The target was a KTSC domain-containing protein from a Flavobacteriales bacterium. The site lay mainly on its strands and on loops, including the C-terminal tail.

Target sequence: MRSLFLLSGLLVGLWAHGQDCYDLSGNSSWISLACHYDDGRMLIRMQGNDYVFCGVPSSIFNGLIRADSPGEYYQAYIKGRYSCY

The starting binder was an antibody Fv: VH: EVQLLESGGDLIQPGGSLRLSCAASGVTFDDNAMSWVRQAPGKGLEWVSIIWAGGTTKYADSVKGRFTISRDNSKNTLYLQMHSLRAEDTAVYYCARFDVDIDSNVWGKGTTVTVSS VL: DIVMTQSPSFLSASVGDRVTITCRASQGIVLGLAWYQQKPGKAPKLLIQAIKKLASGVPSRFSGSGSGTEFTLTISSLQPEDFATYYCQQYWGFPSTFGQGTKVEIK

Predicted starting complex, target first:
Amino acid sequence: MRSLFLLSGLLVGLWAHGQDCYDLSGNSSWISLACHYDDGRMLIRMQGNDYVFCGVPSSIFNGLIRADSPGEYYQAYIKGRYSCY
Amino acid sequence: EVQLLESGGDLIQPGGSLRLSCAASGVTFDDNAMSWVRQAPGKGLEWVSIIWAGGTTKYADSVKGRFTISRDNSKNTLYLQMHSLRAEDTAVYYCARFDVDIDSNVWGKGTTVTVSS
Amino acid sequence: DIVMTQSPSFLSASVGDRVTITCRASQGIVLGLAWYQQKPGKAPKLLIQAIKKLASGVPSRFSGSGSGTEFTLTISSLQPEDFATYYCQQYWGFPSTFGQGTKVEIK
Repeated sequence: MRSLFLLSGLLVGLWAHGQDCYDLSGNSSWISLACHYDDGRMLIRMQGNDYVFCGVPSSIFNGLIRADSPGEYYQAYIKGRYSCY
Repeated sequence: EVQLLESGGDLIQPGGSLRLSCAASGVTFDDNAMSWVRQAPGKGLEWVSIIWAGGTTKYADSVKGRFTISRDNSKNTLYLQMHSLRAEDTAVYYCARFDVDIDSNVWGKGTTVTVSS
Repeated sequence: DIVMTQSPSFLSASVGDRVTITCRASQGIVLGLAWYQQKPGKAPKLLIQAIKKLASGVPSRFSGSGSGTEFTLTISSLQPEDFATYYCQQYWGFPSTFGQGTKVEIK
């Protein structure tokens, strides 16, 4: 199948429209993937689980993918701040 | 223990205005995402509005232009300013705080808004 | 809007029964699917998020599954405290929307 990350076919669908995805597994022990969409949705794979976030500005996403420690960045700037509910 | 408590619900005539408040205790808001969800009598749940970190907001089409969500983090309080109220706005209004990586989903007890002539 | 349709709308069951509630979305959903339990006069309680992730403190008899447009909540052995109304919610598309609810009551 066309899954680029070997985890699930859901990620292939996420790449179809207006998304930026970065593999962070080389730089973080517990955040392996982050994707951001034009409408402010963000997907983060943390410790093997996928999570959806909403209302995420590009500046926050860019900070995550450029961080020296993506895990510390998540805790400081993302956790609890961008739920979709 | 995190608690949310809504207030400001009342009986009001169509066209009127109300401001709902949601006070948090047991945890600081700390710029958390916060939502309003409502439930009309005998009906299901309807999402109303959300405010994210940094102040970005979104609204259900049914309330857009009439309702304004806001918060004051220094007072640990979320607000819903409602204008031009209609009979279909009659509901119990819940404030809620959600976090996708922590099971700290907290709902208030609700406050009742009744819009009737 | 993504319309969520639950089935059945009403279900009568006995303690110990296996109960399955289905939620169907009008469009495909990626991850953003939750289940709630609500008892009369109470706020909803989160049971499951991200299709299958059990919320803290929720008994293991509850489970979620599904993908695309069809999702299920399963209660493996119904207990007396499980008689309630259950809602699915999609939070993948804007606006977030709920199913109409499934009332589960004592047979």

Binder residues carry H: or L: for the heavy or light chain and are numbered sequentially along each, while target residues have no prefix. All structures and binding outcomes here were computed, and none came from an assay. Each variant was compared with the parent, the best design up to that point.

Following H:F98L, the binder was predicted to bind more strongly. In CDR-H3, H:Phe98 had rested against Ser83 and Tyr85 of the target's tail. The leucine instead made a hydrogen bond to Ser83 through its backbone, so a smaller side chain may have let the loop settle closer. This variant became the parent.

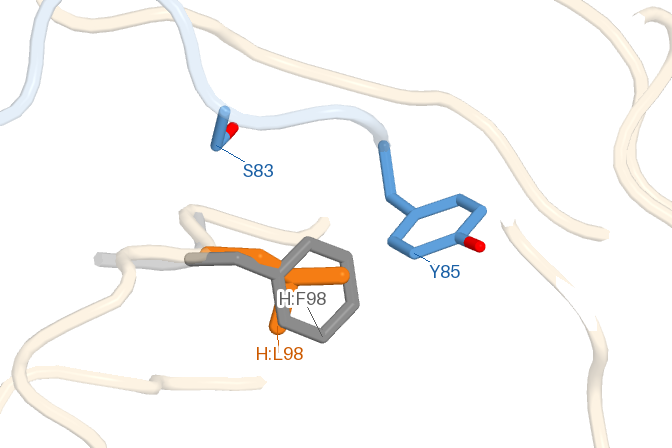
H:F98L beside Ser83 and Tyr85, with the old side chain gray, the new one orange and target residues blue. Only one of the repeated predictions is pictured each time, with dashes for its possible hydrogen bonds; the text follows the consensus of the predictions, so the two can differ.

When introduced into this parent, H:A33T had little effect on predicted binding. This CDR-H1 position kept its backbone hydrogen bond with Gly80, and the threonine added bonds to the backbone of Arg81, Tyr82 and Ser83. Packing on Tyr85 shifted elsewhere, perhaps offsetting them, and the change was not kept.

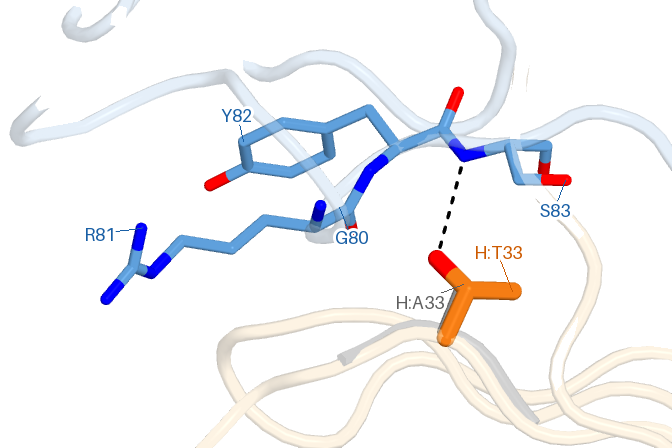
H:A33T beside target residues Gly80 to Ser83.

For predicted binding, L:Y91I was inconsequential. Isoleucine preserved this CDR-L3 position's contact with Cys84 and also reached Tyr85, while other light-chain contacts with Leu43 and Tyr51 lapsed. A branched aliphatic group apparently could stand in for the ring, but the parent stayed.

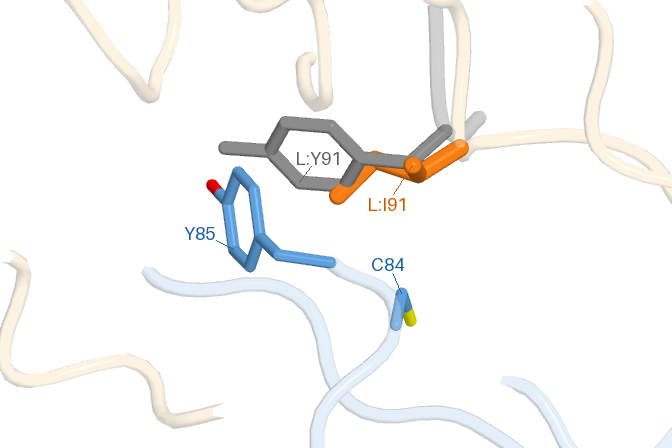
L:Y91I with Cys84 and Tyr85.

Following H:L98E, modelled binding was stronger. The leucine's backbone bond to Ser83 gave way to a hydrogen bond from the glutamate side chain to the backbone of Gly80. Nearby, H:Val100 gained a backbone bond to Lys79, and H:Ile102 met Tyr51. A carboxylate accepts hydrogen bonds readily, which probably suited the exposed backbone of this loop. The change was carried forward.

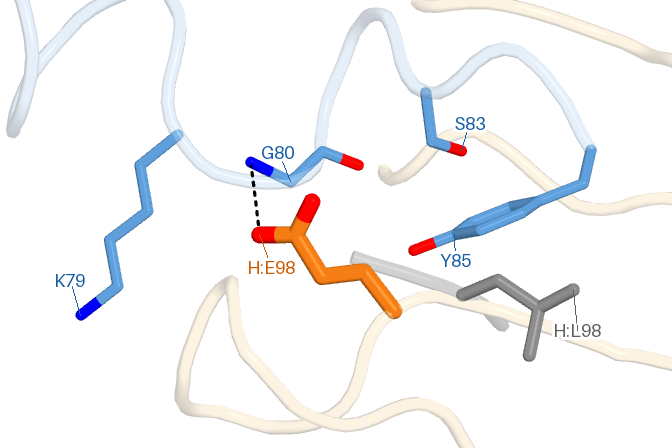
H:L98E near Lys79, Gly80, Ser83 and Tyr85.

Introduced together, H:I102F/L:K53Y severely impaired predicted binding. The CDR-H3 phenylalanine added Met46 to the isoleucine's contacts with Tyr51 and Phe53, and the CDR-L2 tyrosine hydrogen-bonded to Asn49, which the lysine had only leaned on. However, H:Glu98 lost its bond to Gly80, and H:Asp103 let go of Tyr51. The added rings may have displaced CDR-H3, though neither could be blamed individually.

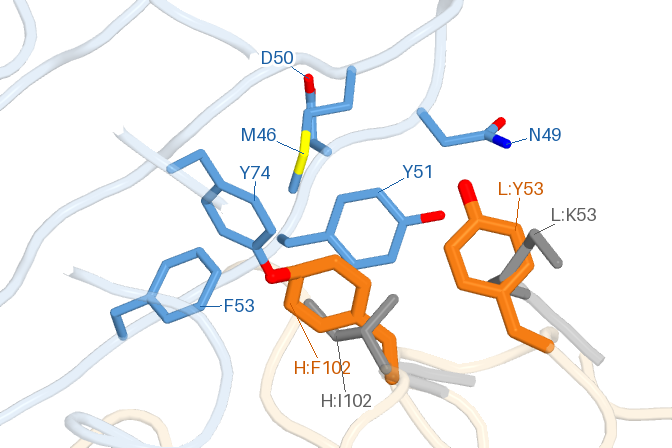
H:I102F/L:K53Y around Met46, Asn49, Tyr51 and Phe53.

For computed binding, H:D103S/L:A50T was very harmful. In CDR-H3, H:Asp103 had hydrogen-bonded to Tyr51, whereas the shorter serine held no lasting contact. The CDR-L2 threonine pressed on Asp50, which the alanine had only grazed. Either the missing bond or the added bulk could have been responsible.

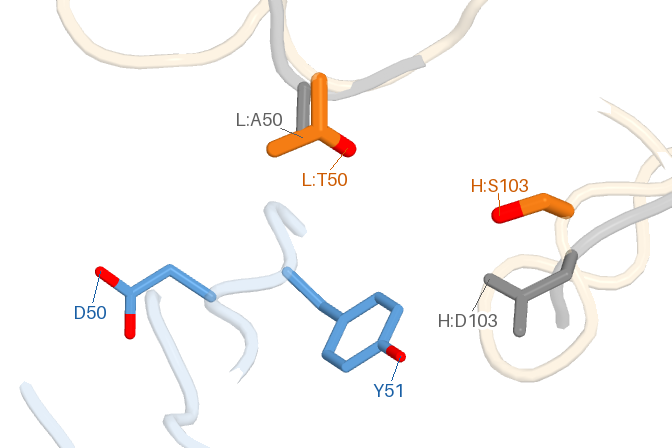
L:A50T/H:D103S with Asp50 and Tyr51.

Following H:W52Y/H:I102E, the binder was expected to bind far more weakly, and it could not be placed reliably on the target. In the parent, H:Trp52 of CDR-H2 lay against Cys54, Gly55 and Tyr82 and hydrogen-bonded to the backbone of Cys54 and Ser83. The pair shrank that ring and put a charge where H:Ile102 had met aromatic residues, either of them a plausible cause.

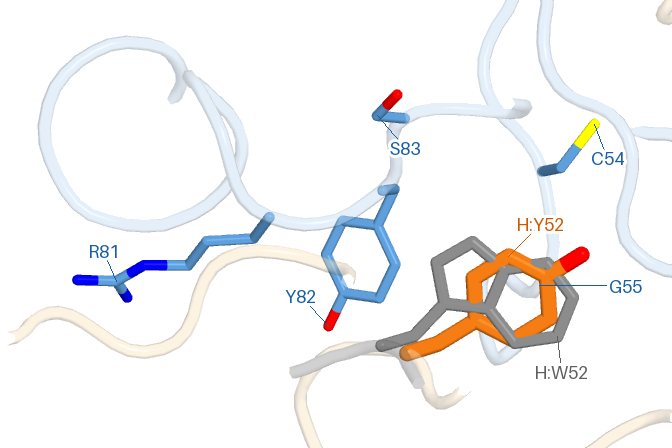
H:W52Y near Cys54, Gly55, Tyr82 and Ser83.

When introduced into the parent, H:S35D/L:A50R sharply impaired predicted binding and left the binding mode uncertain. In CDR-H1, H:Ser35 had bonded to the backbone of Tyr85, the last residue shown, where an aspartate might be repelled by the terminal carboxylate. Arginine could in principle pair with Asp50, but may have been too large to replace L:Ala50.

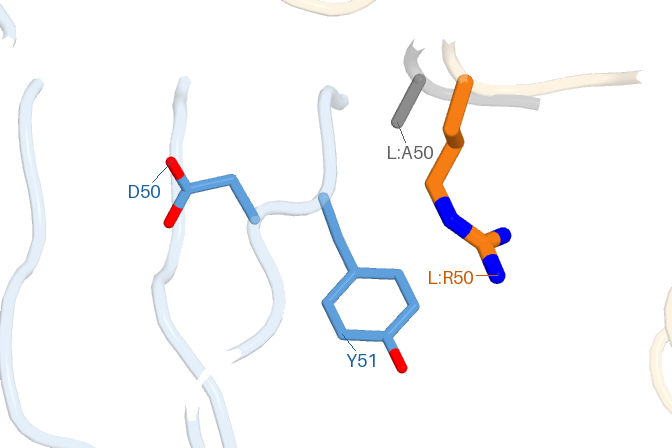
L:A50R beside Asp50 and Tyr51.

For modelled binding, H:A53W/L:Q49K was very harmful, again yielding no trustworthy complex. In CDR-H2, H:Ala53 had sat against Arg81 and Tyr82, close enough for a backbone-to-backbone bond with Arg81, while the framework residue L:Gln49 touched Tyr51. Tryptophan may not have fitted, but the new lysine's part could not be separated.

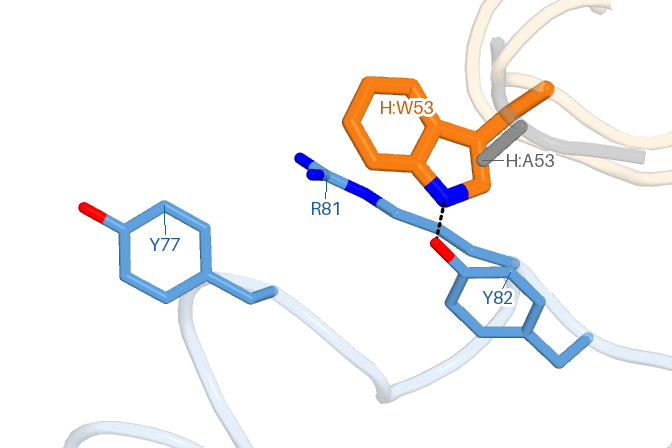
H:A53W near Tyr77, Arg81 and Tyr82.

Following L:A50G, predicted binding was much weaker. Only a faint contact with Asp50 disappeared locally, which hardly explained so large a drop, but the heavy chain also lost contacts with Gly80, Arg81 and Phe53. Glycine's flexibility may have unsettled CDR-L2 and the neighboring CDR-H3.

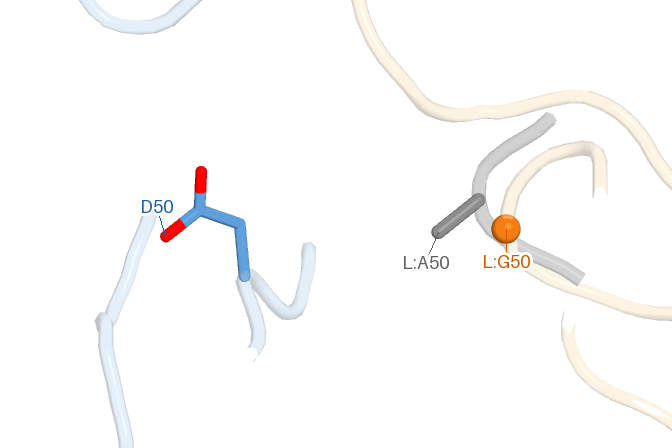
L:A50G next to Asp50.

Introduced together, L:L31T/L:G93D improved predicted binding. In CDR-L1, L:Leu31 had spread across Leu43, Asp50 and Val52, whereas threonine kept to Asp50 and hydrogen-bonded to its backbone. The CDR-L3 aspartate just brushed Arg41, where glycine had made no stable contact. The new bond or the proximity of opposite charges may have helped, but neither change was tested alone. Both passed into the new parent.

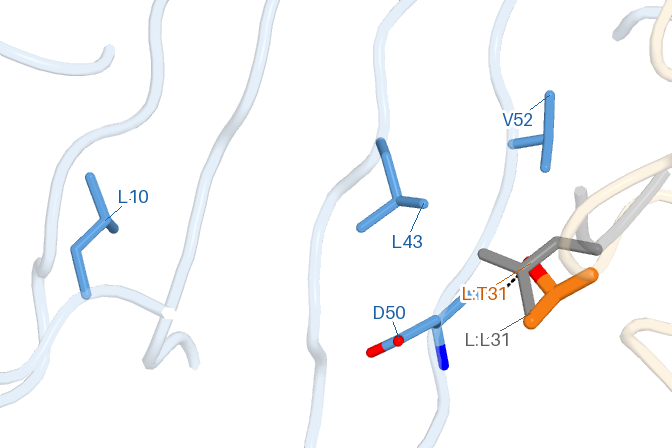
L:L31T with Leu43, Asp50 and Val52.

For computed binding, H:V100K was harmful. The lysine retained the valine's backbone bond to Lys79 and added packing there, but brought like charges together. Further along CDR-H3, H:Ile102 and H:Asp103 lost their hold on the Tyr51 and Phe53 patch, which probably outweighed the gain.

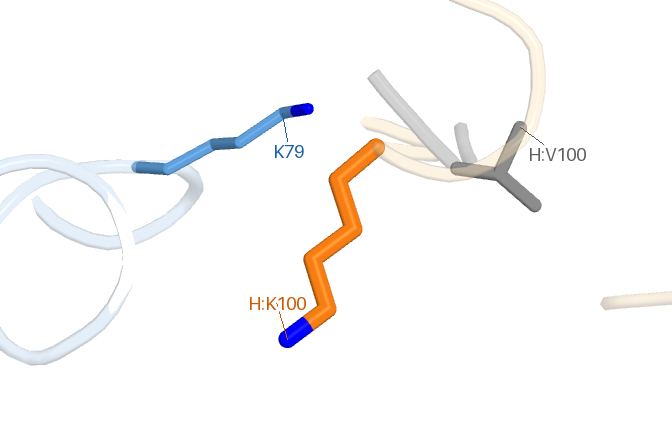
H:V100K beside Lys79.

Following H:W52S, the binder was predicted to bind more weakly. Serine only skimmed Cys54, Arg81, Tyr82 and Ser83, making none of the tryptophan's hydrogen bonds. This single change suggested that the broad indole was useful for bridging the target's strand and tail.

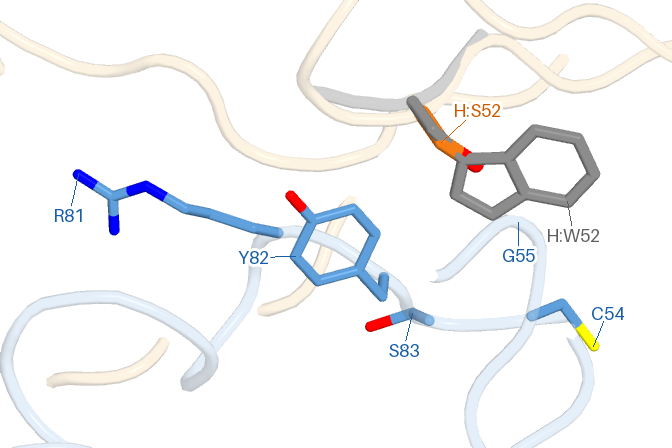
H:W52S among Cys54, Gly55, Arg81, Tyr82 and Ser83.

When introduced into the parent, H:A33L greatly impaired modelled binding. Leucine still touched Ser83, but the backbone bond with Gly80 was gone, as were those from H:Ser35 to Tyr85 and H:Ala53 to Arg81. Since threonine had been tolerated, the larger leucine probably pushed the tail away.

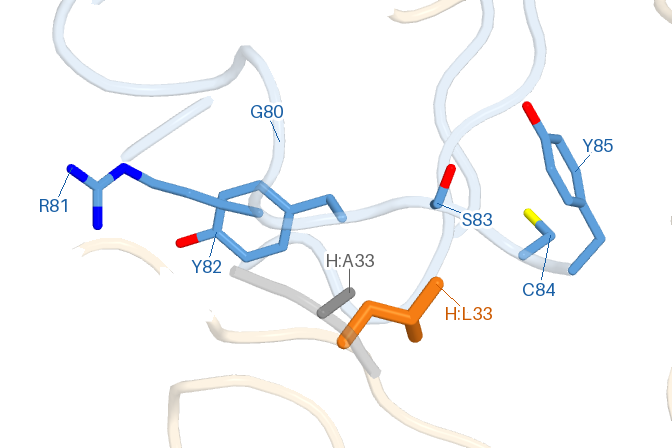
H:A33L along target residues Gly80 to Tyr85.

For predicted binding, L:Y91F was very harmful. The ring stayed on Val52 and Cys84 and added Tyr85, while CDR-H3 lost its bond to Lys79 and some packing on Tyr51. The missing hydroxyl was no simple explanation, since isoleucine had been tolerated in an earlier parent. The local contacts left this result unexplained.

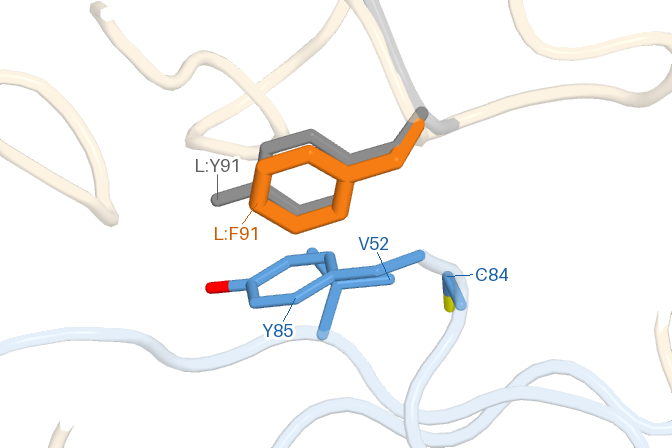
L:Y91F with Val52, Cys84 and Tyr85.

Following H:I102M, computed binding was weaker. Methionine failed to maintain the isoleucine's packing on Tyr51 and Phe53, and H:Ala53 came away from Arg81, although H:Asp31 gained a salt bridge there. A compact, branched side chain seemed to suit this aromatic patch better than a flexible one.

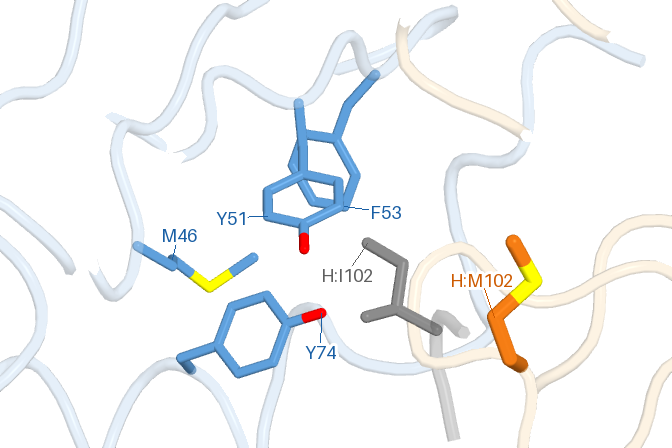
H:I102M near Met46, Tyr51, Phe53 and Tyr74.

Introduced together, H:E98L/H:V100K impaired predicted binding. The glutamate's bonds to Gly80 and Ser83 were replaced by a backbone bond to Ser83 and packing on Tyr85, while the lysine left Lys79 for Met46 and Tyr51. The backbone bonds of H:Ala33 and H:Ala53 also broke. This agreed with the earlier preferences for glutamate and valine.

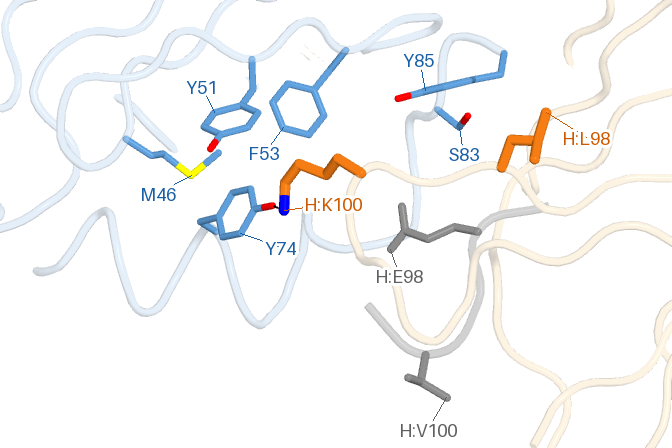
H:E98L/H:V100K near Met46, Tyr51, Ser83 and Tyr85, with the old binder overlaid on the new pose.

For modelled binding, L:W92V was very harmful. This CDR-L3 tryptophan had covered Tyr37, Arg41 and Val52, with a backbone hydrogen bond to Arg41. Valine reached only Val52, and L:Tyr91 slipped off that residue. A large ring appeared necessary to span these strands.

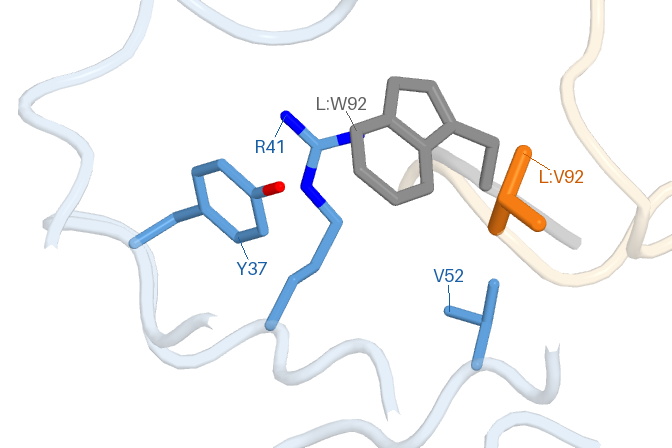
L:W92V with Tyr37, Arg41 and Val52.

The best design overall carried H:F98E/L:L31T/L:G93D. It was predicted to bind far better than the starting antibody, with a confidently modelled interface.

Final sequence: VH: EVQLLESGGDLIQPGGSLRLSCAASGVTFDDNAMSWVRQAPGKGLEWVSIIWAGGTTKYADSVKGRFTISRDNSKNTLYLQMHSLRAEDTAVYYCAREDVDIDSNVWGKGTTVTVSS VL: DIVMTQSPSFLSASVGDRVTITCRASQGIVTGLAWYQQKPGKAPKLLIQAIKKLASGVPSRFSGSGSGTEFTLTISSLQPEDFATYYCQQYWDFPSTFGQGTKVEIK

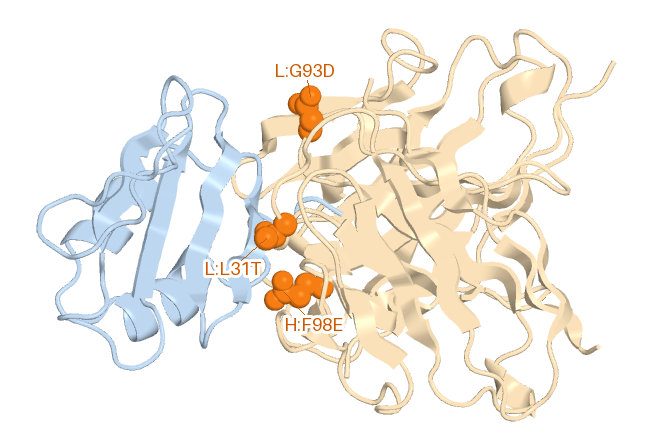
The final complex, with the target pale blue, the binder pale orange and side chains that differ from the start as orange spheres.

On this target, the predictions favored a binder that hydrogen-bonded closely along the tail from Lys79 to Tyr85, largely to its backbone. That meant small residues at H:33, H:35 and H:53, glutamate rather than a hydrophobic residue at H:98, valine rather than lysine at H:100, and tryptophan at H:52 to link the tail with Cys54.

On the strands, they favored isoleucine at H:102 against Tyr51 and Phe53, with H:Asp103 bonding to Tyr51, and tryptophan at L:92 over Tyr37, Arg41 and Val52. Alanine at L:50 and tyrosine at L:91 were best left in place, and L:Thr31 and L:Asp93 were supported as a pair. The predictions argued against crowding the tail, shrinking either tryptophan, putting glycine at L:50, or gaining local contacts at the expense of CDR-H3's existing ones.